The target was a DUF6883 domain-containing protein from Alphaproteobacteria, with the sequence: MARLPHAERAILDLTKLEDYCLSSTHTRGRHKARVFGEALGIGANEAAWLRLALLAGVRTADAAEVGKDSFGTRWRADVAVARHDRRIVVRTLWILRTDEQAPRFVTCWVL

The starting design was a 65-residue minibinder: NRLNALLDRMRAVGAYDFMKDPIERVMRYAAEYAAGIGSKYAISEEEAYEYLKQDFDNYLEEAYR

Computed backbone of the complex, before any changes:
């Protein structure tokens, strides 16, 4: 069992959640947003909440290195997220660049 | 088609293996749509392309800035 390196310093750009993953009006994101809406009852208005939940949860989540090149390492982390009476797992993808000590969020989806 | 071209671009930079789970999930949804299966998450091939294109653009941004 591995953990995301430097998870306490993880960077999650809010716009990737607010304007994509949770955006029901975004052409490319609306399918992902529908799934989050059905699973947790959240939409774009809850993007800040989801960002904090993922950042907190990723610190103890099961993670695996799933790739490496000269630019850095690629990580998958499965983050348990609970809201009200619903509990799901969100798979998150991160890149840790070679010269940095803070993994960068790429995308996520509900398992 | 442009979906296959996108997948080839992802393979060329090592993103395909990194994103294999969302690729397989989205391709399954597209196959269900094409088969006329009324599944909850079925999406057209065009929607599959847009989904994967955005995740790939996010990858490129965070990997190469």
């Amino acid at each position: 069992m591995a953990r995301l390196p430097h998870a306490e310093r993880a960077i999650l750009d809010l716009t990737k959640l607010e304007d994509y993953c949770l955006s029901s009006t975004h052409t490319r994101g609306r399918h992902k947003a529908r799934v989050f809406g059905e699973a947790l009852g959240i939409g774009a208005n809850e993007a800040a909440w989801l960002r904090l939940a993922l950042l907190a949860g990723v610190r103890t989540a099961d993670a695996a290195e799933v790739g490496k090149d000269s630019f850095g390492t690629r990580w998958r982390a499965d983050v348990a997220v609970a809201r009200h009476d619903r509990r799901i797992v969100v798979r998150t993808l991160w890149i840790l660049r070679t010269d940095e000590q803070a993994p960068r969020f790429v995308t996520c989806w509900v398992l | 088609n442009r979906l296959n071209a996108l997948l080839d671009r992802m393979r060329a930079v090592g993103a395909y293996d990194f994103m294999k789970d969302p690729i397989e999930r989205v391709m399954r949804y597209a196959a269900e749509y094409a088969a006329g299966i009324g599944s909850k998450y079925a999406i057209s091939e065009e929607e599959a392309y847009e989904y994967l294109k955005q995740d790939f653009d996010n990858y490129l941004e965070e990997a190469y800035r």

The site combined a largely nonpolar strand surface (Val66, Leu93, Ile95, Val106 and Trp109) with Tyr20, His31 and many basic side chains, including Lys16, Arg28, Lys32 and Arg104. The binder covered it with its second and third helices and the loop between them. Binding was never measured, and every structure and outcome described here is a computed prediction. Each mutant was made from, and compared with, the working design, meaning the best sequence found up to that point.

The first mutant, p.Arg25Lys with p.Ala63Ser, left the modelled interaction essentially unchanged. In the second helix, Arg25 had rested against target Trp109, whereas lysine hydrogen-bonded to the backbone of target Val110. Position 63 only grazed the target with either side chain. The starting sequence remained the working design.

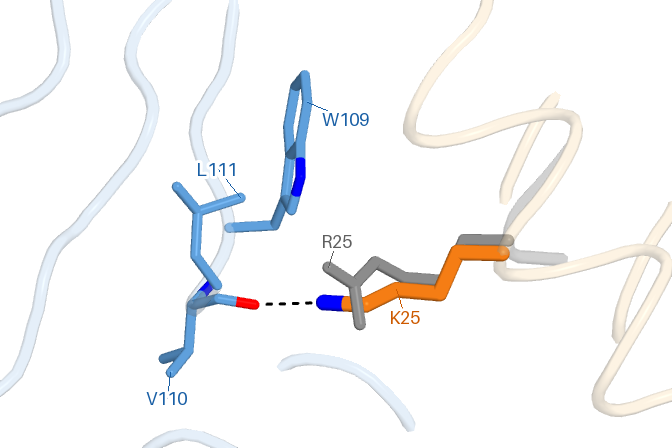
The replacement p.Arg25Lys is shown near target Trp109 and Val110, with the old side chain gray, the new one orange and target residues blue. Here and below, any dashes link polar atoms that lie close in one sampled model; the text goes by what most predictions agree on, which may be fewer bonds.

With p.Glu62Asp, the modelled interaction became much weaker, and the mutant was discarded. Glu62, late in the third helix, had formed salt bridges with target Lys16 and Arg104. Aspartate kept the first but lost the second, suggesting that the same charge on a side chain one methylene shorter could not reach both.

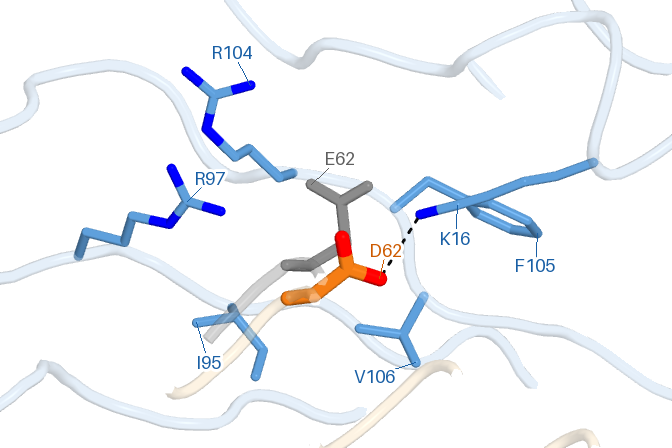
The replacement p.Glu62Asp is shown with target Lys16, Arg97, Arg104 and Val106.

Combining p.Gln54Glu and p.Ala63Glu greatly weakened the modelled interaction, and neither was kept. Both third-helix glutamates gained salt bridges, to target Arg28 and Arg74 respectively. However, Glu63 also approached the negative charge of target Asp69, and binder Tyr29, Tyr41 and Tyr51 lost their packing against target His31. These costs may have outweighed the new ion pairs.

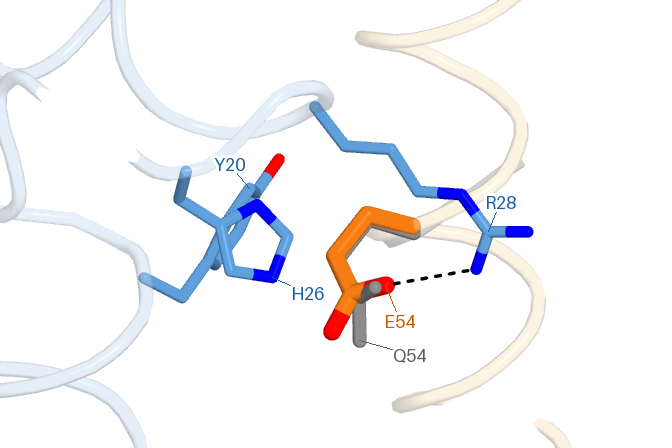
Target Tyr20, His26 and Arg28 are drawn around p.Gln54Glu.

The pair p.Pro22Asp and p.Asp55Leu strengthened the modelled interaction and entered the working design. In the third helix, Asp55 had hydrogen-bonded to target Tyr20 and Thr107 and paired with target Lys32. Leucine retained only the packing against Tyr20 and Thr107. Meanwhile Asp22, on the second helix, took over the salt bridge to Lys32 while lying against target Trp109, as proline had. This mutant alone could not show which replacement was responsible.

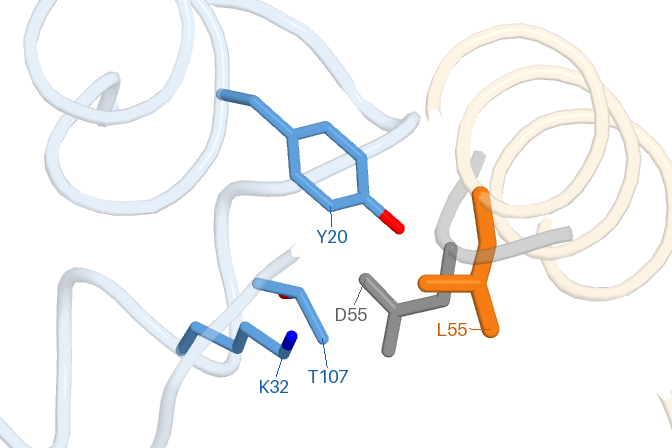
The replacement p.Asp55Leu appears beside target Tyr20, Lys32 and Thr107.

When p.Tyr29Phe and p.Tyr51Glu were introduced, the modelled interaction grew stronger, and both were carried forward. Position 29 stayed against target His31 without its hydroxyl. Tyr51 had lain among target Arg28, His31 and Lys32; glutamate hydrogen-bonded to His31 and preserved the backbone hydrogen bond to target Tyr20. An acid plausibly suited these basic surroundings, although the two contributions were not separated.

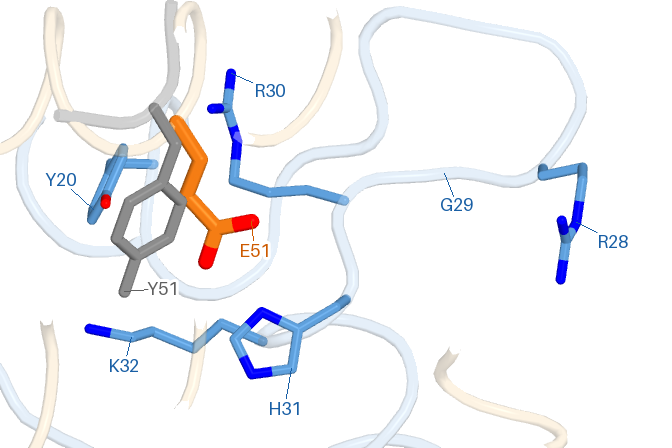
The replacement p.Tyr51Glu is shown with target Tyr20 and the stretch from Arg28 to Lys32.

The mutant p.Phe18Ser gave a far weaker modelled interaction and was dropped. Projecting from the second helix, the phenyl ring had nestled among target Val66, Arg74, Leu93 and Ile95. With serine, the binder could no longer be placed reliably on the target. A small polar group presumably could not substitute for this hydrophobic anchor.

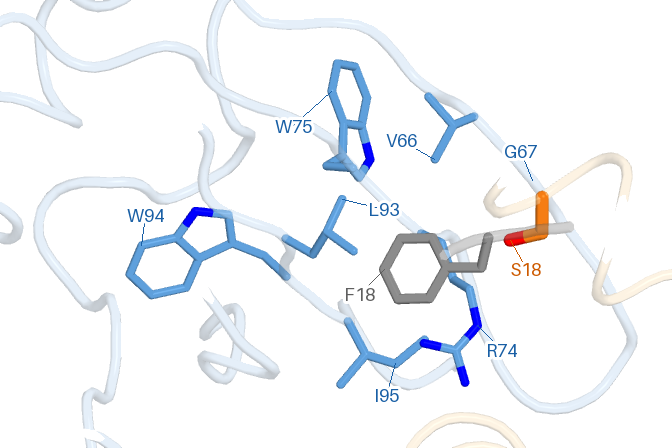
Target Val66, Arg74, Leu93 and Ile95 are drawn around p.Phe18Ser.

Reversing a charge with p.Glu61Arg weakened the modelled interaction, so glutamate stayed. Glu61 had formed a salt bridge with target Lys16 despite lying near target Asp13. Arginine kept the backbone hydrogen bond to target Arg97 but set a positive charge beside Lys16, which appeared to be the more influential neighbour.

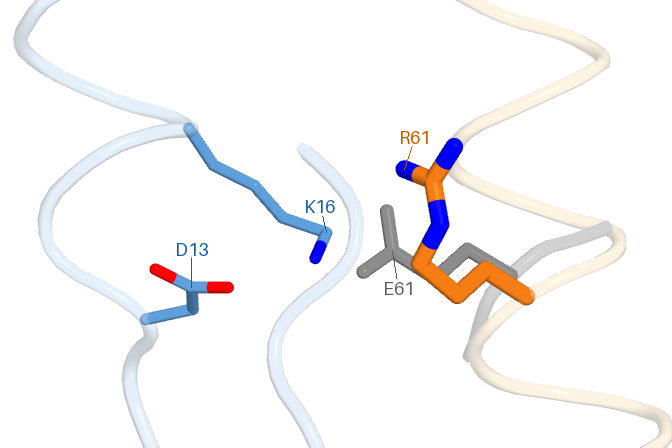
The replacement p.Glu61Arg is shown with target Asp13 and Lys16.

After p.Leu55Phe, the modelled interaction was much weaker, and the working design stood. Leucine had fitted against target Tyr20 and Thr107, whereas the ring met target Leu93 and Val106. Binder Glu51 also lost its hydrogen bond to target His31. The larger side chain probably did not fit the original niche and disturbed nearby contacts.

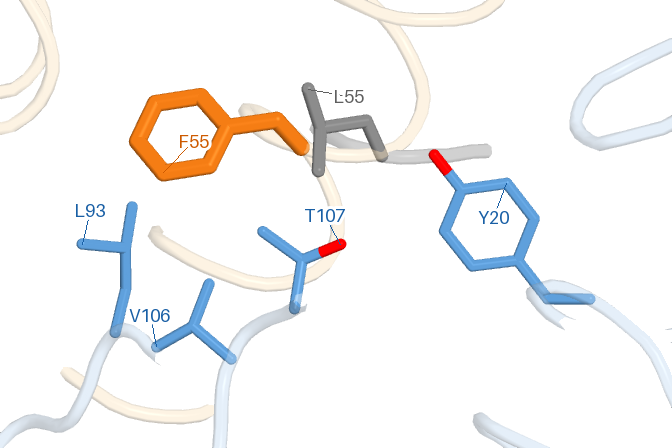
The replacement p.Leu55Phe appears among target Tyr20, Leu93, Val106 and Thr107.

Together, p.Asp21Tyr and p.Glu61His weakened the modelled interaction sharply and were set aside. Each removed a salt bridge, to target Arg91 and Lys16 respectively. Tyr21 found new packing against target Trp109 and Leu111, but this apparently did not make up for the lost charge pairing.

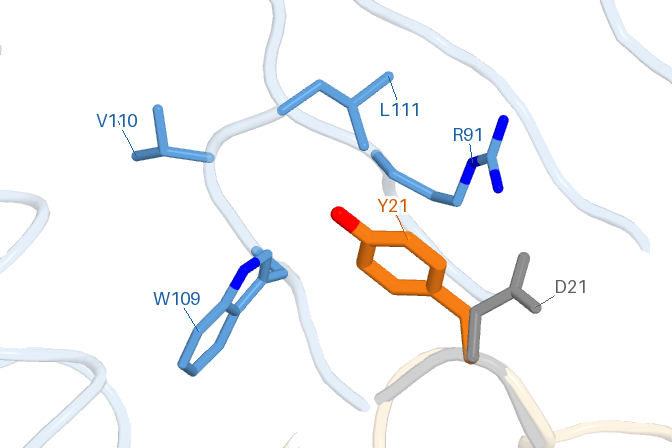
Target Arg91, Trp109 and Leu111 are drawn around p.Asp21Tyr.

For p.Glu50Gln with p.Tyr59Pro, the modelled interaction was far weaker, and neither was retained. Glu50 had only brushed target Arg30, but Tyr59 had hydrogen-bonded to target Arg74 and covered target Ile95 and Val106. No dependable arrangement of the complex emerged for the mutant. Proline, which removed the ring and tends to break helices, was the likelier cause.

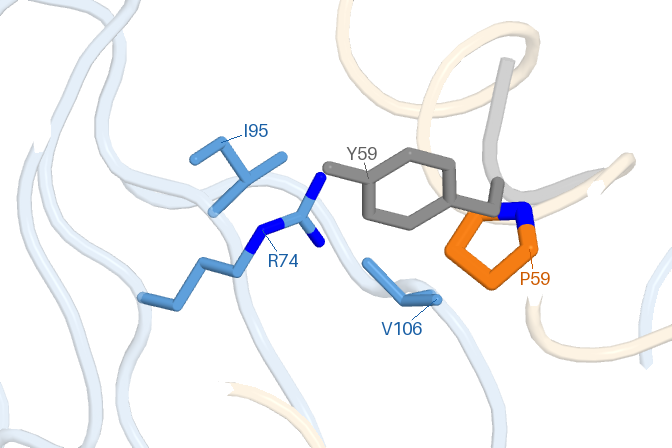
The replacement p.Tyr59Pro is shown with target Arg74, Ile95 and Val106.

The reversion p.Leu55Asp made the modelled interaction stronger and joined the working design. Where leucine had offered packing alone, aspartate also restored the hydrogen bonds to target Tyr20 and Thr107 and reclaimed target Lys32 from binder Asp22. Two hydroxyls and an ammonium group are natural partners for a carboxylate. In hindsight, the earlier paired gain probably came from p.Pro22Asp, although the surrounding sequence had since changed.

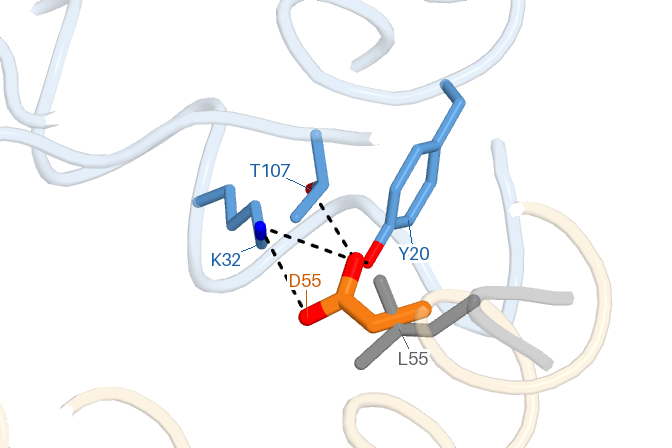
The replacement p.Leu55Asp appears beside target Tyr20, Lys32 and Thr107.

A mutant carrying p.Gln54Glu and p.Ala63Asp showed a much weaker modelled interaction and was rejected. Glu54 left target Arg28 to pair with target Arg30, and position 63, previously marginal, paired with target Arg74. Binder Glu61 and Arg65, however, lost their backbone hydrogen bonds to target Arg97. As with the earlier acids at these positions, new salt bridges seemed to come at the expense of existing contacts.

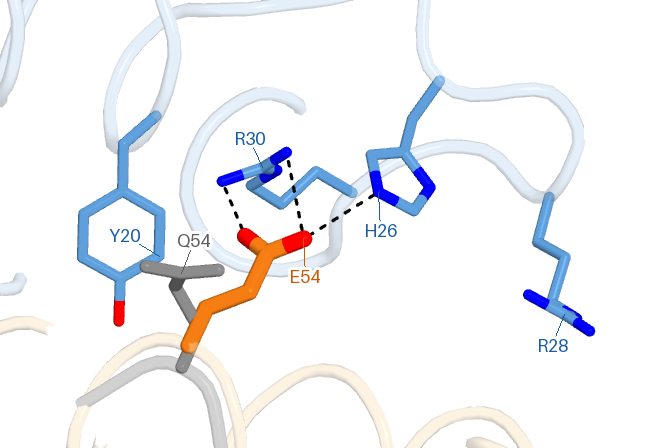
Target Tyr20, His26, Arg28 and Arg30 are drawn around p.Gln54Glu.

Introducing p.Asp21Trp and p.Gln54Trp greatly weakened the modelled interaction, and the working design was kept. Asp21 had by then been bridging target Arg76 and Arg91; tryptophan traded both salt bridges for packing against target Val66, Arg76 and Trp109. Trp54 stayed on target Tyr20, but binder Glu51 lost its backbone hydrogen bond to that residue. Aromatic bulk appeared to be a poor exchange for these polar contacts.

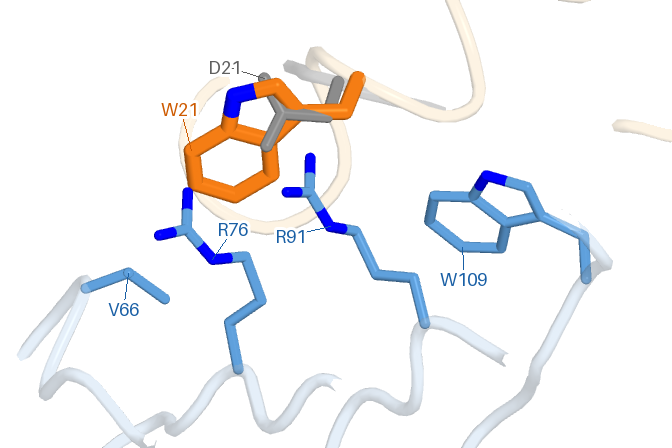
The replacement p.Asp21Trp is shown with target Val66, Arg76, Arg91 and Trp109.

The replacements p.Ile43Glu and p.Arg65Pro made no appreciable difference to the modelled interaction and were not adopted. Loop position 43 touched target His31 with either side chain. At the binder's C terminus, proline exchanged a backbone hydrogen bond to target Arg97 for contact with target Phe71. Binder Tyr64 picked up a backbone bond to Arg97, perhaps compensating.

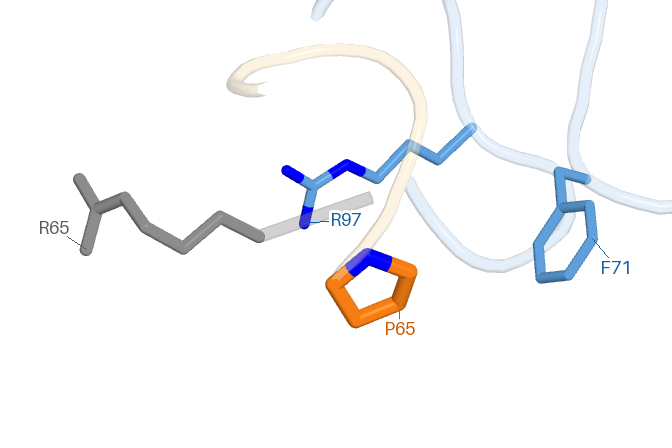
The replacement p.Arg65Pro appears beside target Phe71 and Arg97.

With p.Ala42Glu and p.Glu51Tyr, the modelled interaction stayed about level, so the working design did not change. Loop position 42 remained at the fringe of the site. Tyr51 kept the packing against target Lys32 but lacked glutamate's hydrogen bonds to target Tyr20 and His31. Unless Glu42 concealed a loss, glutamate was not essential at position 51.

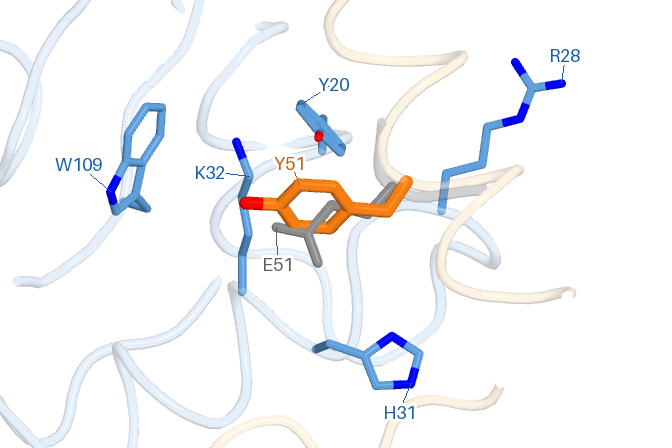
Target Tyr20, His31 and Lys32 are among the residues drawn around p.Glu51Tyr.

In the loop, p.Ala42Val with p.Ile43Phe produced a weaker modelled interaction and was not kept. Valine, like alanine, scarcely reached target Arg34, and phenylalanine met target His31 as isoleucine had. Binder Tyr41 lost its packing against target Glu38, but the contacts otherwise offered little explanation.

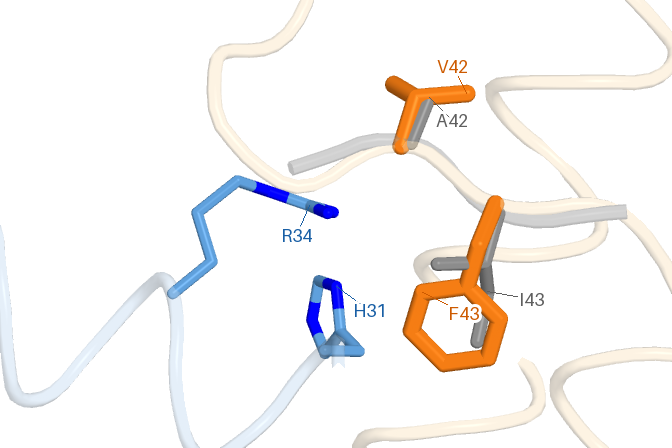
The replacements p.Ile43Phe and p.Ala42Val are shown with target His31 and Arg34.

The best design overall carried p.Pro22Asp, p.Tyr29Phe and p.Tyr51Glu, and its modelled interaction was far stronger than at the start, with a confidently predicted interface. Its sequence was: NRLNALLDRMRAVGAYDFMKDDIERVMRFAAEYAAGIGSKYAISEEEAYEELKQDFDNYLEEAYR

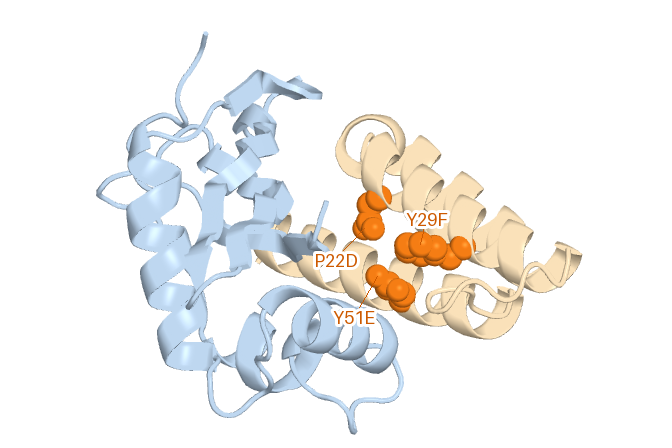
The whole final complex is shown with the target pale blue, the binder pale orange and the side chains that differ from the start as orange spheres.

Taken together, the predictions favored a hydrophobic anchor supported by precisely placed acids. The anchor was binder Phe18, on target Val66, Leu93 and Ile95, probably assisted by binder Tyr59. Position 55 did best as aspartate, facing target Tyr20, Lys32 and Thr107. Positions 61 and 62 preferred glutamate, both pairing with target Lys16 and the latter also reaching target Arg104. Evidence from paired replacements supported Asp21 opposite target Arg76 and Arg91, Asp22 against target Trp109 and Phe29 against target His31, while positions 25, 51 and 65 appeared more tolerant.

The predictions disfavored a small polar residue at binder position 18, an aromatic ring at 55, a positive charge at 61 and a shorter acid at 62. With less certain attribution, they also disfavored aromatics at 21, proline at 59, simultaneous acids at 54 and 63, and added hydrophobic bulk at 42 and 43. Even on this basic surface, extra salt bridges did not ensure a stronger modelled interaction when established contacts were lost.